# An antibody Fv against the J domain of DjlA

The target is the J domain of the co-chaperone protein DjlA from Aliivibrio fischeri.

Target sequence: DAYNLLGISEDADPKTIKRAHRKLMNEHHPDKLVAKGLPPEMMNMAKEKAQEIQAAYDLIKKEKGIK

Starting Fv, with VH and VL each numbered sequentially: VH: QVQLQESGPGLVKPSETLSLTCTVSGGSISEEAYSWGWIRQPPGKGLEWIGSIDSDGRTVYNPSLKSRVTISVDTSKNQFSLKMNSMTAADTAVYYCARLINLAKILGLLATPIFLDYWGQGTLVTVSS VL: QSALTQPPSVSGAPGQRVAISCTGSSANIGGRRYVHWYQQLPRTAPKLLIYGNKFRPSGVPDRFSGSQSGTSASLVITGLQPEDEADYFCQSTERSTGVLVFGTGTKVTVL

Predicted starting complex, target first:
């Protein structure tokens, strides 16, 4: 679920949640993936994963009342 | 375009060591995103994972074969190799080399696909007296 | 060693739909591990057909589609054509070790 996707506990505080999201989005940034050798044809899978991470974060933000 | 080609003997005597080399062209064996693997297929049967080596030199082997398998890389020749000791008739198979995309090294651990995007043509190895 | 279970064979007439199941466990597919599919035409090397459960590499027709749910995955071929007669293998990884695991293989016959 959303917390598992971000790799955090359901009890994580807002700072931990924001840090996890920022780290994961940075790791899935297209420039970093290309620099590490990801074939361009597989960028769609990486983009879908980044969208899942963002959706999980948005859900947690709403659930926890984080701005 | 990356291409892989197996080379080595097609006939091996029982108890001897198989030695195969895979030459990679159109790309570098040292790129972080990739691992390099060996798969075999006995005639008329399915695919069996033998093992792989990553850009850091770390190997992962099929546990049932681990005691007799060594995979190595020669970056100066853009090649990787398989040695398999103590060959028997049961080891007769087509041997493939392949490139693995290992996104665990790129995307982190949460959803890490590992799959084989380019395969060599395969080379039949027959174990016979 | 454990393998992913596939039906030994499926068949269909040209134009029909066939589906190939790939059944694993919590140790692989059910452990958030992706499923990939390979097509092996007679006397050739396997070729990547589907990666990451559902993505098609360039050159693979959209009549091939993949999906995953729970501990299982499925490859669907619609509009079956004579050139689709081949062996199909699914593949995943073991969650704890990263060891690759292949399915038992399915022969597709076009009637």
């Amino acid at each position: 679920d959303a917390y598992n996707l971000l790799g955090i506990s359901e009890d994580a505080d807002p700072k931990t949640i924001k840090r996890a999201h920022r780290k994961l989005m940075n790791e899935h940034h297209p420039d970093k993936l290309v620099a590490k050798g990801l074939p361009p044809e597989m960028m769609n899978m990486a983009k879908e994963k980044a969208q899942e991470i963002q959706a999980a974060y948005d859900l947690i933000k709403k659930e926890k009342g984080i701005k | 375009q990356v291409q892989l080609q197996e080379s080595g003997p097609g006939l091996v005597k029982p108890s001897e060591t198989l030695s195969l080399t895979c030459t990679v062209s159109g790309g570098s064996i040292s790129e972080e995103a990739y691992s390099w693997g060996w798969i075999r297929q006995p005639p008329g049967k399915g695919l069996e994972w033998i093992g792989s080596i990553d850009s850091d030199g770390r190997t992962v082997y099929n546990p049932s074969l681990k005691s007799r398998v060594t995979i190595s890389v020669d970056t100066s020749k853009n090649q990787f190799s398989l040695k398999m000791n103590s060959m028997t008739a049961a080891d007769t198979a087509v041997y493939y080399c392949a490139r693995l995309i290992n996104l665990a090294k790129i995307l982190g651990l949460l959803a890490t696909p590992i799959f084989l995007d380019y395969w060599g043509q395969g080379t039949l190895v027959t174990v016979s007296s | 060693q454990s393998a992913l279970t596939q039906p030994p064979s499926v068949s269909g007439a040209p134009g029909q739909r066939v589906a190939i199941s790939c059944t694993g466990s919590s140790a692989n597919i059910g452990g958030r591990r992706y499923v990939h599919w390979y097509q092996q035409l007679p006397r050739t090397a396997p070729k990547l057909l589907i990666y990451g459960n559902k993505f098609r590499p360039s050159g693979v027709p959209d009549r091939f589609s993949g999906s995953q749910s729970g501990t299982s995955a499925s490859l669907v071929i619609t509009g079956l054509q004579p050139e689709d007669e081949a062996d199909y293998f699914c593949q995943s990884t073991e969650r704890s070790t990263g060891v690759l695991v292949f399915g038992t293989g399915t022969k597709v016959t076009v009637l």

Every structure and binding effect described here is a computational prediction, not a measurement.

## The CDR loops of VH and VL

The first mutant combines VH Phe115→Val in CDR-H3 with VL Phe55→Asn in CDR-L2. Neither phenylalanine has a known partner, because the starting Fv cannot be placed reliably on the target. The pair is predicted to be an affinity-neutral change. The placement remains uncertain, and the starting sequence stays the working design.

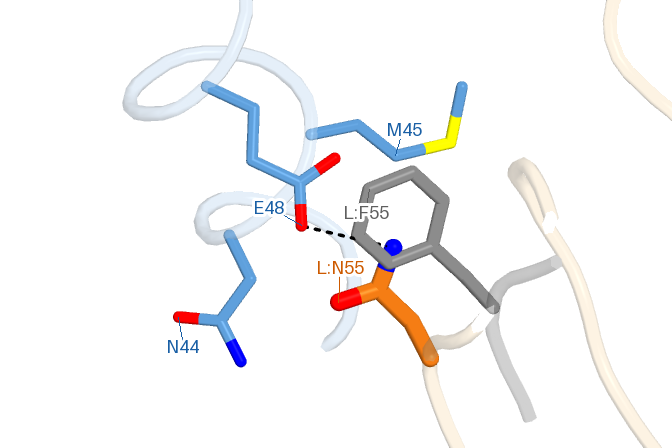
VL Phe55→Asn near target Asn44, Met45 and Glu48, with the old side chain gray, the new one orange and target residues blue. Only one of the repeated predictions is pictured each time, with dashes for its possible hydrogen bonds; the description keeps to bonds found in a majority of the models.

VL Gly98→Arg puts a long cationic side chain into CDR-L3, where the glycine has no assignable contact. Predicted binding stays about where it was. The arginine finds no lasting partner on the target, which may explain the indifference, and it is not kept.

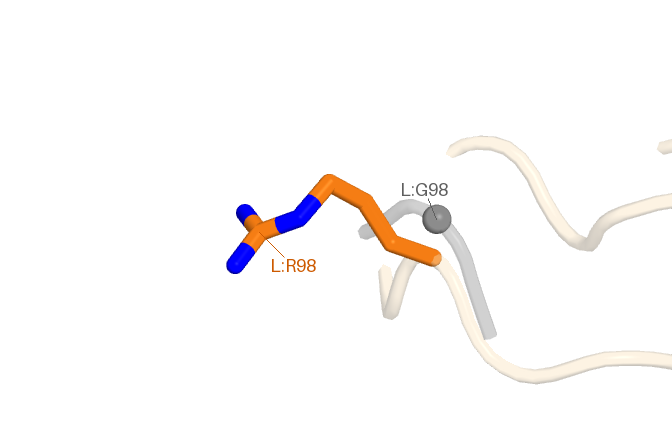
VL Gly98→Arg, with the old binder laid onto the new pose and no target residue near enough to draw.

VL Phe55→Asn is next made alone, again replacing a ring with no established partner. After this mutation, the computed affinity is essentially the same. The small amide leaves the binding mode unresolved and is set aside.

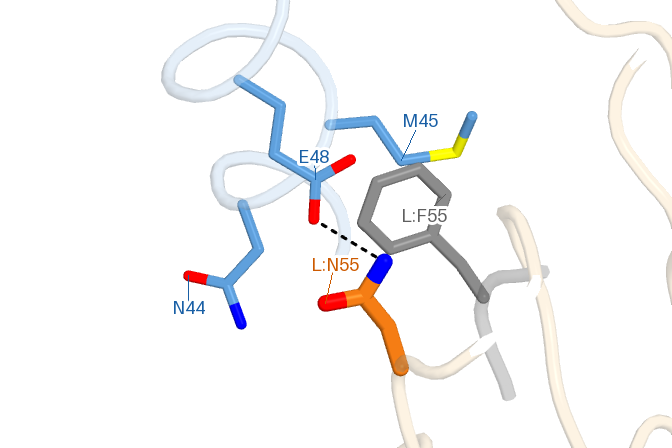
VL Phe55→Asn beside target Asn44, Met45 and Glu48.

VL Gly52→Phe and VL Phe55→Tyr add a ring and a hydroxyl to CDR-L2, at positions whose contacts are undefined. Together they are predicted to leave complex formation unaffected. No dependable docking arrangement emerges, and neither is retained.

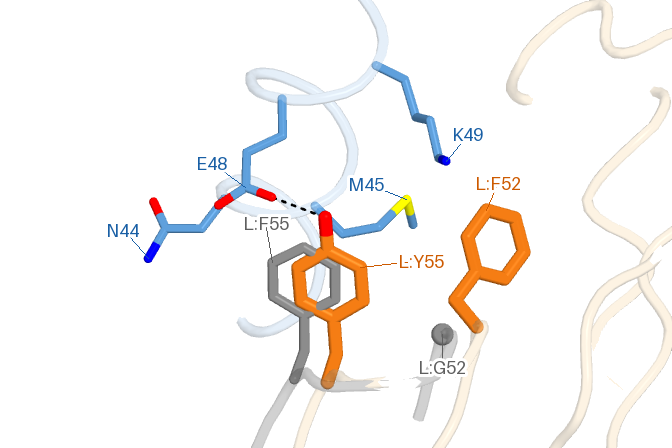
VL Gly52→Phe and VL Phe55→Tyr with target Asn44, Met45, Glu48 and Lys49.

VH Leu107→Ile moves the branch point of a CDR-H3 side chain whose partners are likewise unknown. The mutant is expected to rank alongside the working design as a binder. Its orientation on the target is still in doubt, so the leucine stays.

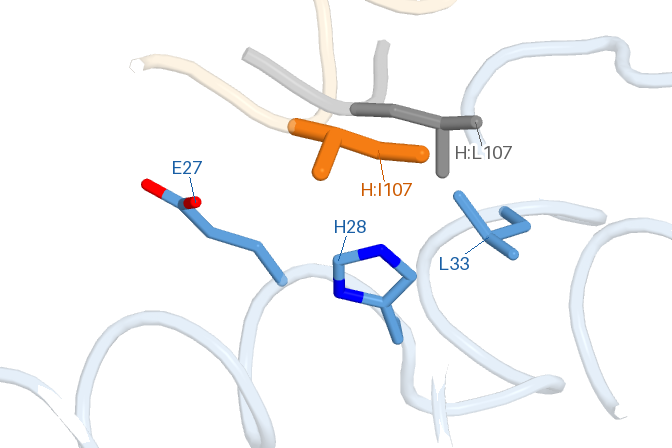
VH Leu107→Ile near target Glu27, His28 and Leu33.

VH Glu32→Asp shortens an acidic CDR-H1 residue that has no trustworthy contact. Predicted recognition of the target is about equal to that of the working design. The mutation preserves the charge, settles nothing about the placement and is dropped.

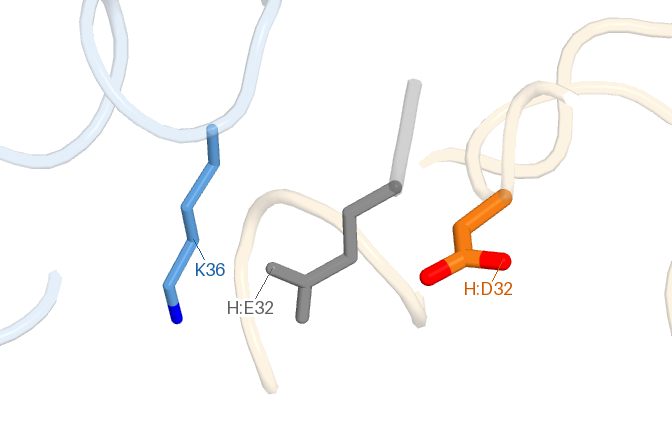
VH Glu32→Asp near target Lys36.

VH Ile106→Met replaces a branched CDR-H3 residue, also without defined partners, with a flexible one. For the modelled complex, this is an affinity-neutral change, and the isoleucine stays. The placement is again unresolved, so the tie says little about what the position would need in a well-formed interface.

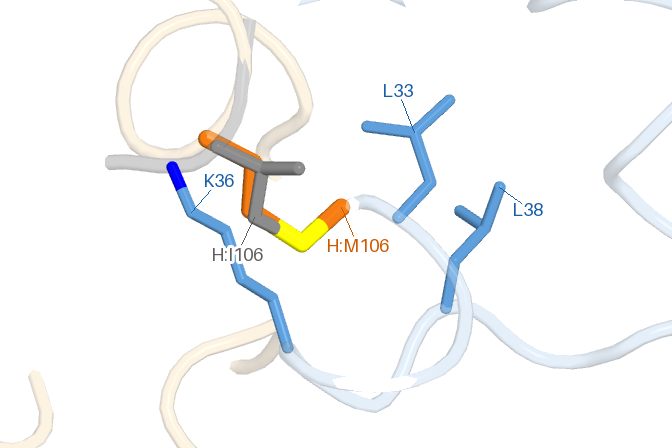
VH Ile106→Met among target Leu33, Lys36 and Leu38.

## CDR-H3 and CDR-L1

VH Asp117→Tyr exchanges a carboxylate near the end of CDR-H3, so far without identifiable contacts, for an aromatic ring. Predicted binding goes up sharply. The Fv now takes a defined position, with VH Tyr117 lying against target Pro39, Glu41 and Met42 and hydrogen-bonding to Glu41.

Tyrosine probably suits this patch because its ring can cover the nonpolar proline and methionine while its hydroxyl can donate a hydrogen bond. An aspartate offers little nonpolar surface and could be repelled by the target's glutamate. This mutant becomes the working design.

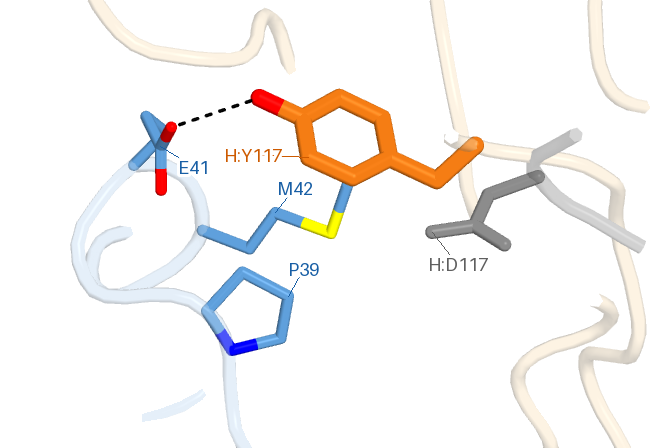
VH Asp117→Tyr against target Pro39, Glu41 and Met42.

The next mutant pairs VH Ile106→Pro with VL Tyr34→Leu in CDR-L1. The isoleucine rests on target Lys36, Gly37 and Leu38, and the tyrosine on target Met45. After both mutations, the predicted affinity is much lower, and the Fv can no longer be positioned with confidence. Proline may distort CDR-H3, and leucine may fall short of the methionine, but the two effects cannot be separated. Both are discarded.

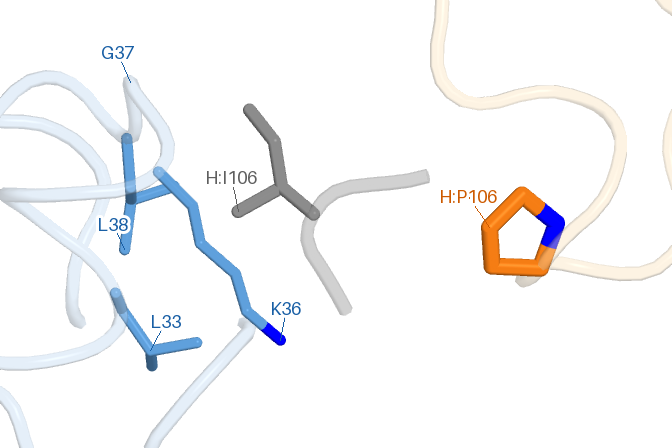
VH Ile106→Pro, with the mutant laid onto the earlier pose beside target Leu33, Lys36, Gly37 and Leu38.

VH Gly108→Arg adds a long side chain in CDR-H3 where the glycine only grazes target Lys49. The mutation is predicted to favor complex formation. VH Arg108 hydrogen-bonds to the backbone of target Asn4 and Leu5 and lies along Leu5, Leu24 and Ile53, while its own backbone bonds to target His28. The likely advantage is arginine's dual character: an aliphatic stalk for the nonpolar residues and a guanidinium tip for backbone carbonyls.

The neighbors adjust as well. VH Ile106 gains target Leu33, and VH Leu110 gains target Asn4 and Leu5. Hydrogen bonds are lost from the VH Leu107 backbone to target His28 and from VL Tyr51 to the target Met45 backbone. The arginine joins the working design.

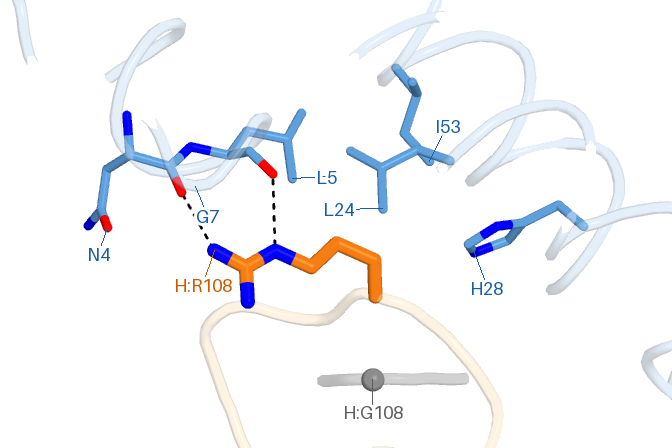
VH Gly108→Arg with target Asn4, Leu5, Leu24, His28 and Ile53.

VL Tyr34→Lys puts a flexible cation in place of the ring that touches target Met45. The mutant is expected to rank below the working design. The lysine holds no persistent contact, and CDR-H3 also loosens: VH Ile106 loses target Leu33, VH Arg108 its side-chain packing with Leu5, and VH Leu110 its contact with Asn4. The ring may help seat the neighboring loop as well as cover the methionine, and it is retained.

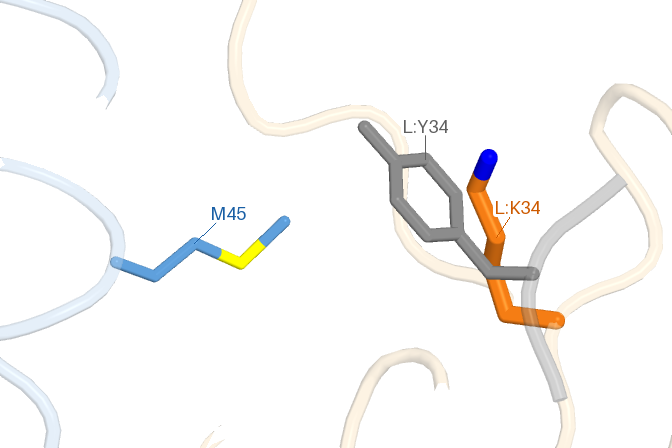
VL Tyr34→Lys near target Met45.

## CDR-H3, CDR-L2 and the adjoining framework

VH Leu107→Val and VL Phe55→Tyr are made together. The leucine contacts target Leu33, Met45 and Ala46, and the phenylalanine contacts target Asn44, Met45 and Glu48. Predicted recognition is improved over the working design, and both mutations are carried forward.

VH Val107 now meets target Met45 and Lys49. VL Tyr55 spans target Met45, Glu48 and Lys49 and hydrogen-bonds to the lysine. VH Leu103 comes onto Met45 as VH Leu109 and VL Tyr34 leave it, and a salt bridge from VL Lys54 to target Glu48 disappears. The added hydrogen bond and the repacking around the methionine are both plausible causes, but neither mutation is tested alone. VL Tyr55 made no evident difference earlier, with a different companion mutation in an Fv that had no settled placement.

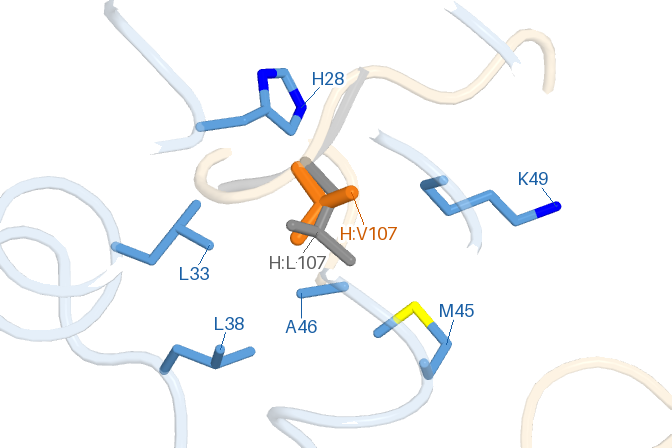
VH Leu107→Val with target His28, Leu33, Leu38, Met45, Ala46 and Lys49.

VH Phe115→Asp and VL Tyr55→Asn replace two aromatic residues with small polar ones. The phenylalanine covers target Met42, while the tyrosine holds target Met45, Glu48 and Lys49. The pair is predicted to be a strongly affinity-reducing change, and the binding mode becomes uncertain again. Uncovering both methionines is a reasonable explanation, though the share of each mutation is unknown, and neither is kept. Mutating these same positions was neutral in the starting Fv, probably because there was no defined interface to lose.

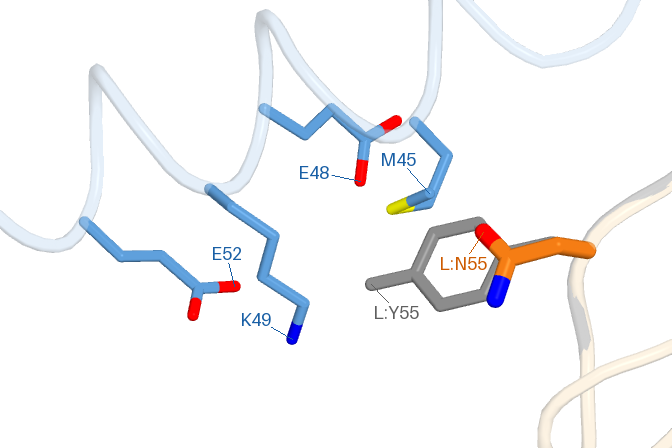
VL Tyr55→Asn, with the mutant laid onto the earlier pose beside target Met45, Glu48, Lys49 and Glu52.

VL Tyr51→His alters a framework residue that touches both target Met42 and Met45. Computed binding goes down steeply. The histidine keeps only Met42, and the Fv shifts on the target. VH Ile101 gains Met42, VH Leu103 moves from Met45 to Leu38 and Met42, and VH Ile106 loses Gly37 and Leu38. The smaller, more polar ring apparently cannot bridge the two methionines, so the tyrosine stays.

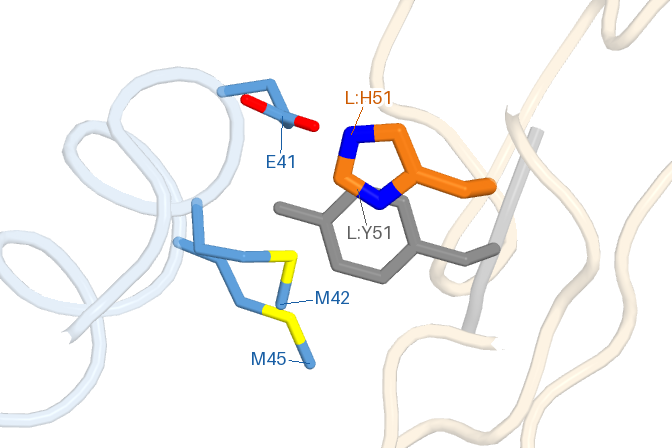
VL Tyr51→His beside target Glu41, Met42 and Met45.

## The VH side of the interface

VH Arg108→Thr shortens the residue that reaches target Asn4, Leu5, Leu24 and Ile53 and bonds through its backbone to His28. After this mutation, the predicted affinity is far lower. Threonine keeps the Leu24 contact and the His28 bond but none of the more distant interactions.

VH Leu109 and VL Tyr34 return to target Met45 as VH Leu103 leaves it, and the salt bridge from VL Lys54 to target Glu48 re-forms, without making up the loss. Since glycine and threonine both fare worse than arginine, its length and hydrogen-bonding tip seem to be what matters. The arginine remains.

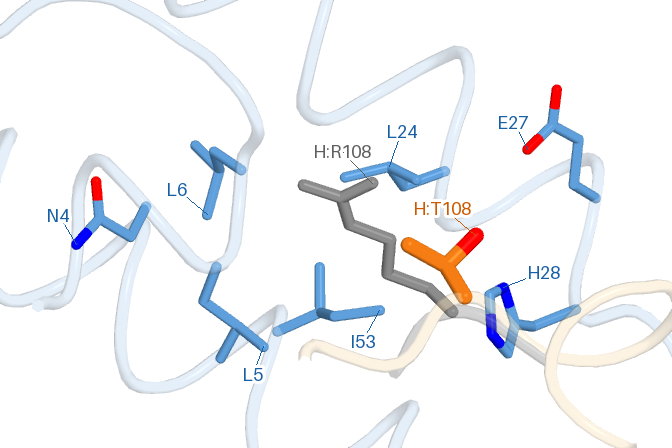
VH Arg108→Thr with target Asn4, Leu5, Leu24, His28 and Ile53.

VH Leu103→Ile changes only the branching of a CDR-H3 side chain that lies against target Met45. The mutation is predicted to disfavor complex formation strongly. The isoleucine contacts target Leu38 instead, while VH Arg108 loses Ile53 and VH Leu110 loses Asn4. VH Ile101 gains target Met42, VH Val107 gains Leu33, and VL Lys54 regains its salt bridge to Glu48, yet these do not compensate. Branching next to the backbone may reshape the loop enough to disturb its far end, and the leucine is kept.

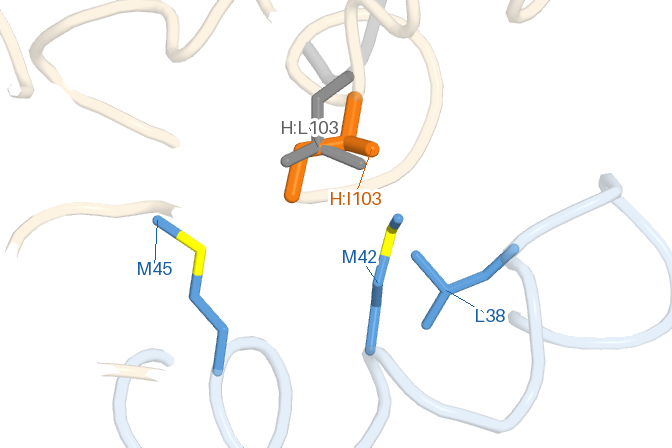
VH Leu103→Ile among target Leu38, Met42 and Met45.

VH Ala33→Glu introduces a negative charge in CDR-H1, where the alanine just brushes target Lys36. The mutant is expected to rank below the working design and is not adopted. The glutamate makes only glancing contact with target Lys36 and Gly37 and forms no salt bridge. These contacts do not explain the decline.

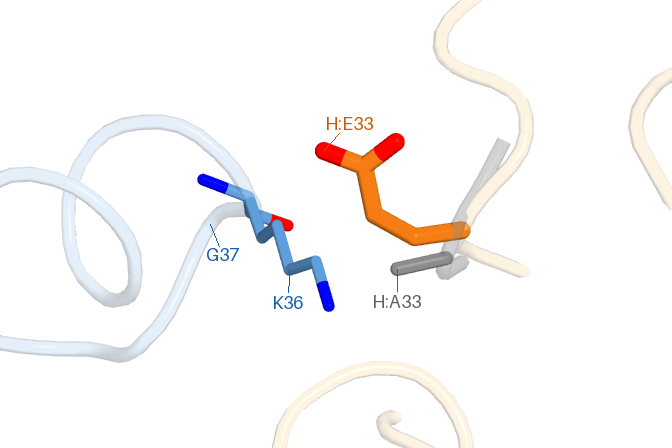
VH Ala33→Glu near target Lys36 and Gly37.

## The interface as a whole

The best design carries VH Leu107→Val, VH Gly108→Arg, VH Asp117→Tyr and VL Phe55→Tyr. It is predicted to bind far better than the starting Fv, although its modelled interface is only moderately certain.

Final sequence: VH: QVQLQESGPGLVKPSETLSLTCTVSGGSISEEAYSWGWIRQPPGKGLEWIGSIDSDGRTVYNPSLKSRVTISVDTSKNQFSLKMNSMTAADTAVYYCARLINLAKIVRLLATPIFLYYWGQGTLVTVSS VL: QSALTQPPSVSGAPGQRVAISCTGSSANIGGRRYVHWYQQLPRTAPKLLIYGNKYRPSGVPDRFSGSQSGTSASLVITGLQPEDEADYFCQSTERSTGVLVFGTGTKVTVL

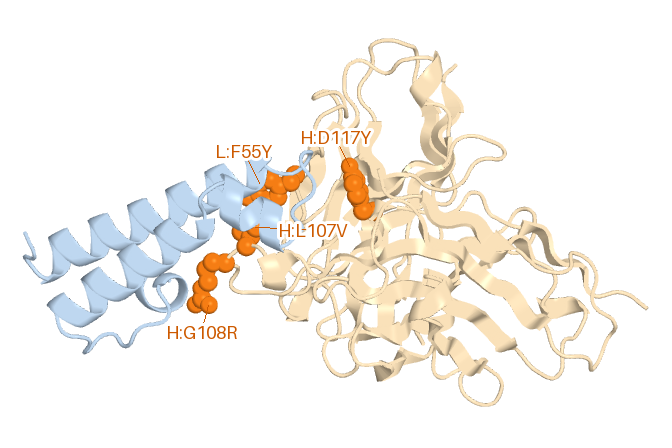
The whole final complex, with the target pale blue, the binder pale orange and the side chains that differ from the start shown as orange spheres.

The predictions favor two anchors in CDR-H3, each joining nonpolar contact to hydrogen bonding. One is a tyrosine at VH 117, over target Pro39, Glu41 and Met42. The other is an arginine at VH 108, long enough to pass target Leu24 and Ile53 and reach the backbone of Asn4 and Leu5.

They also favor aromatic and aliphatic cover for target Met42 and Met45. Tyrosine at VL 51 spans both, and leucine at VH 103 meets Met45. Phenylalanine at VH 115 on Met42, isoleucine at VH 106 along target Leu33 and Lys36 to Leu38, and the pairing of VH Val107 with VL Tyr55 at Met45 and Lys49 are supported only by combined mutations. At the rim, VH Tyr34 hydrogen-bonds to the target Gly37 backbone and VL Ser58 to that of Glu41, though neither is tested.

The models argue against smaller polar replacements for the rings over the methionines, a short residue at VH 108, isoleucine at VH 103, lysine at VL 34 and glutamate at VH 33. Proline at VH 106 is suspect, though it is never tried alone. The salt bridge to target Glu48 appears dispensable, since the predictions favor a design without it over mutants that restore it while losing other contacts.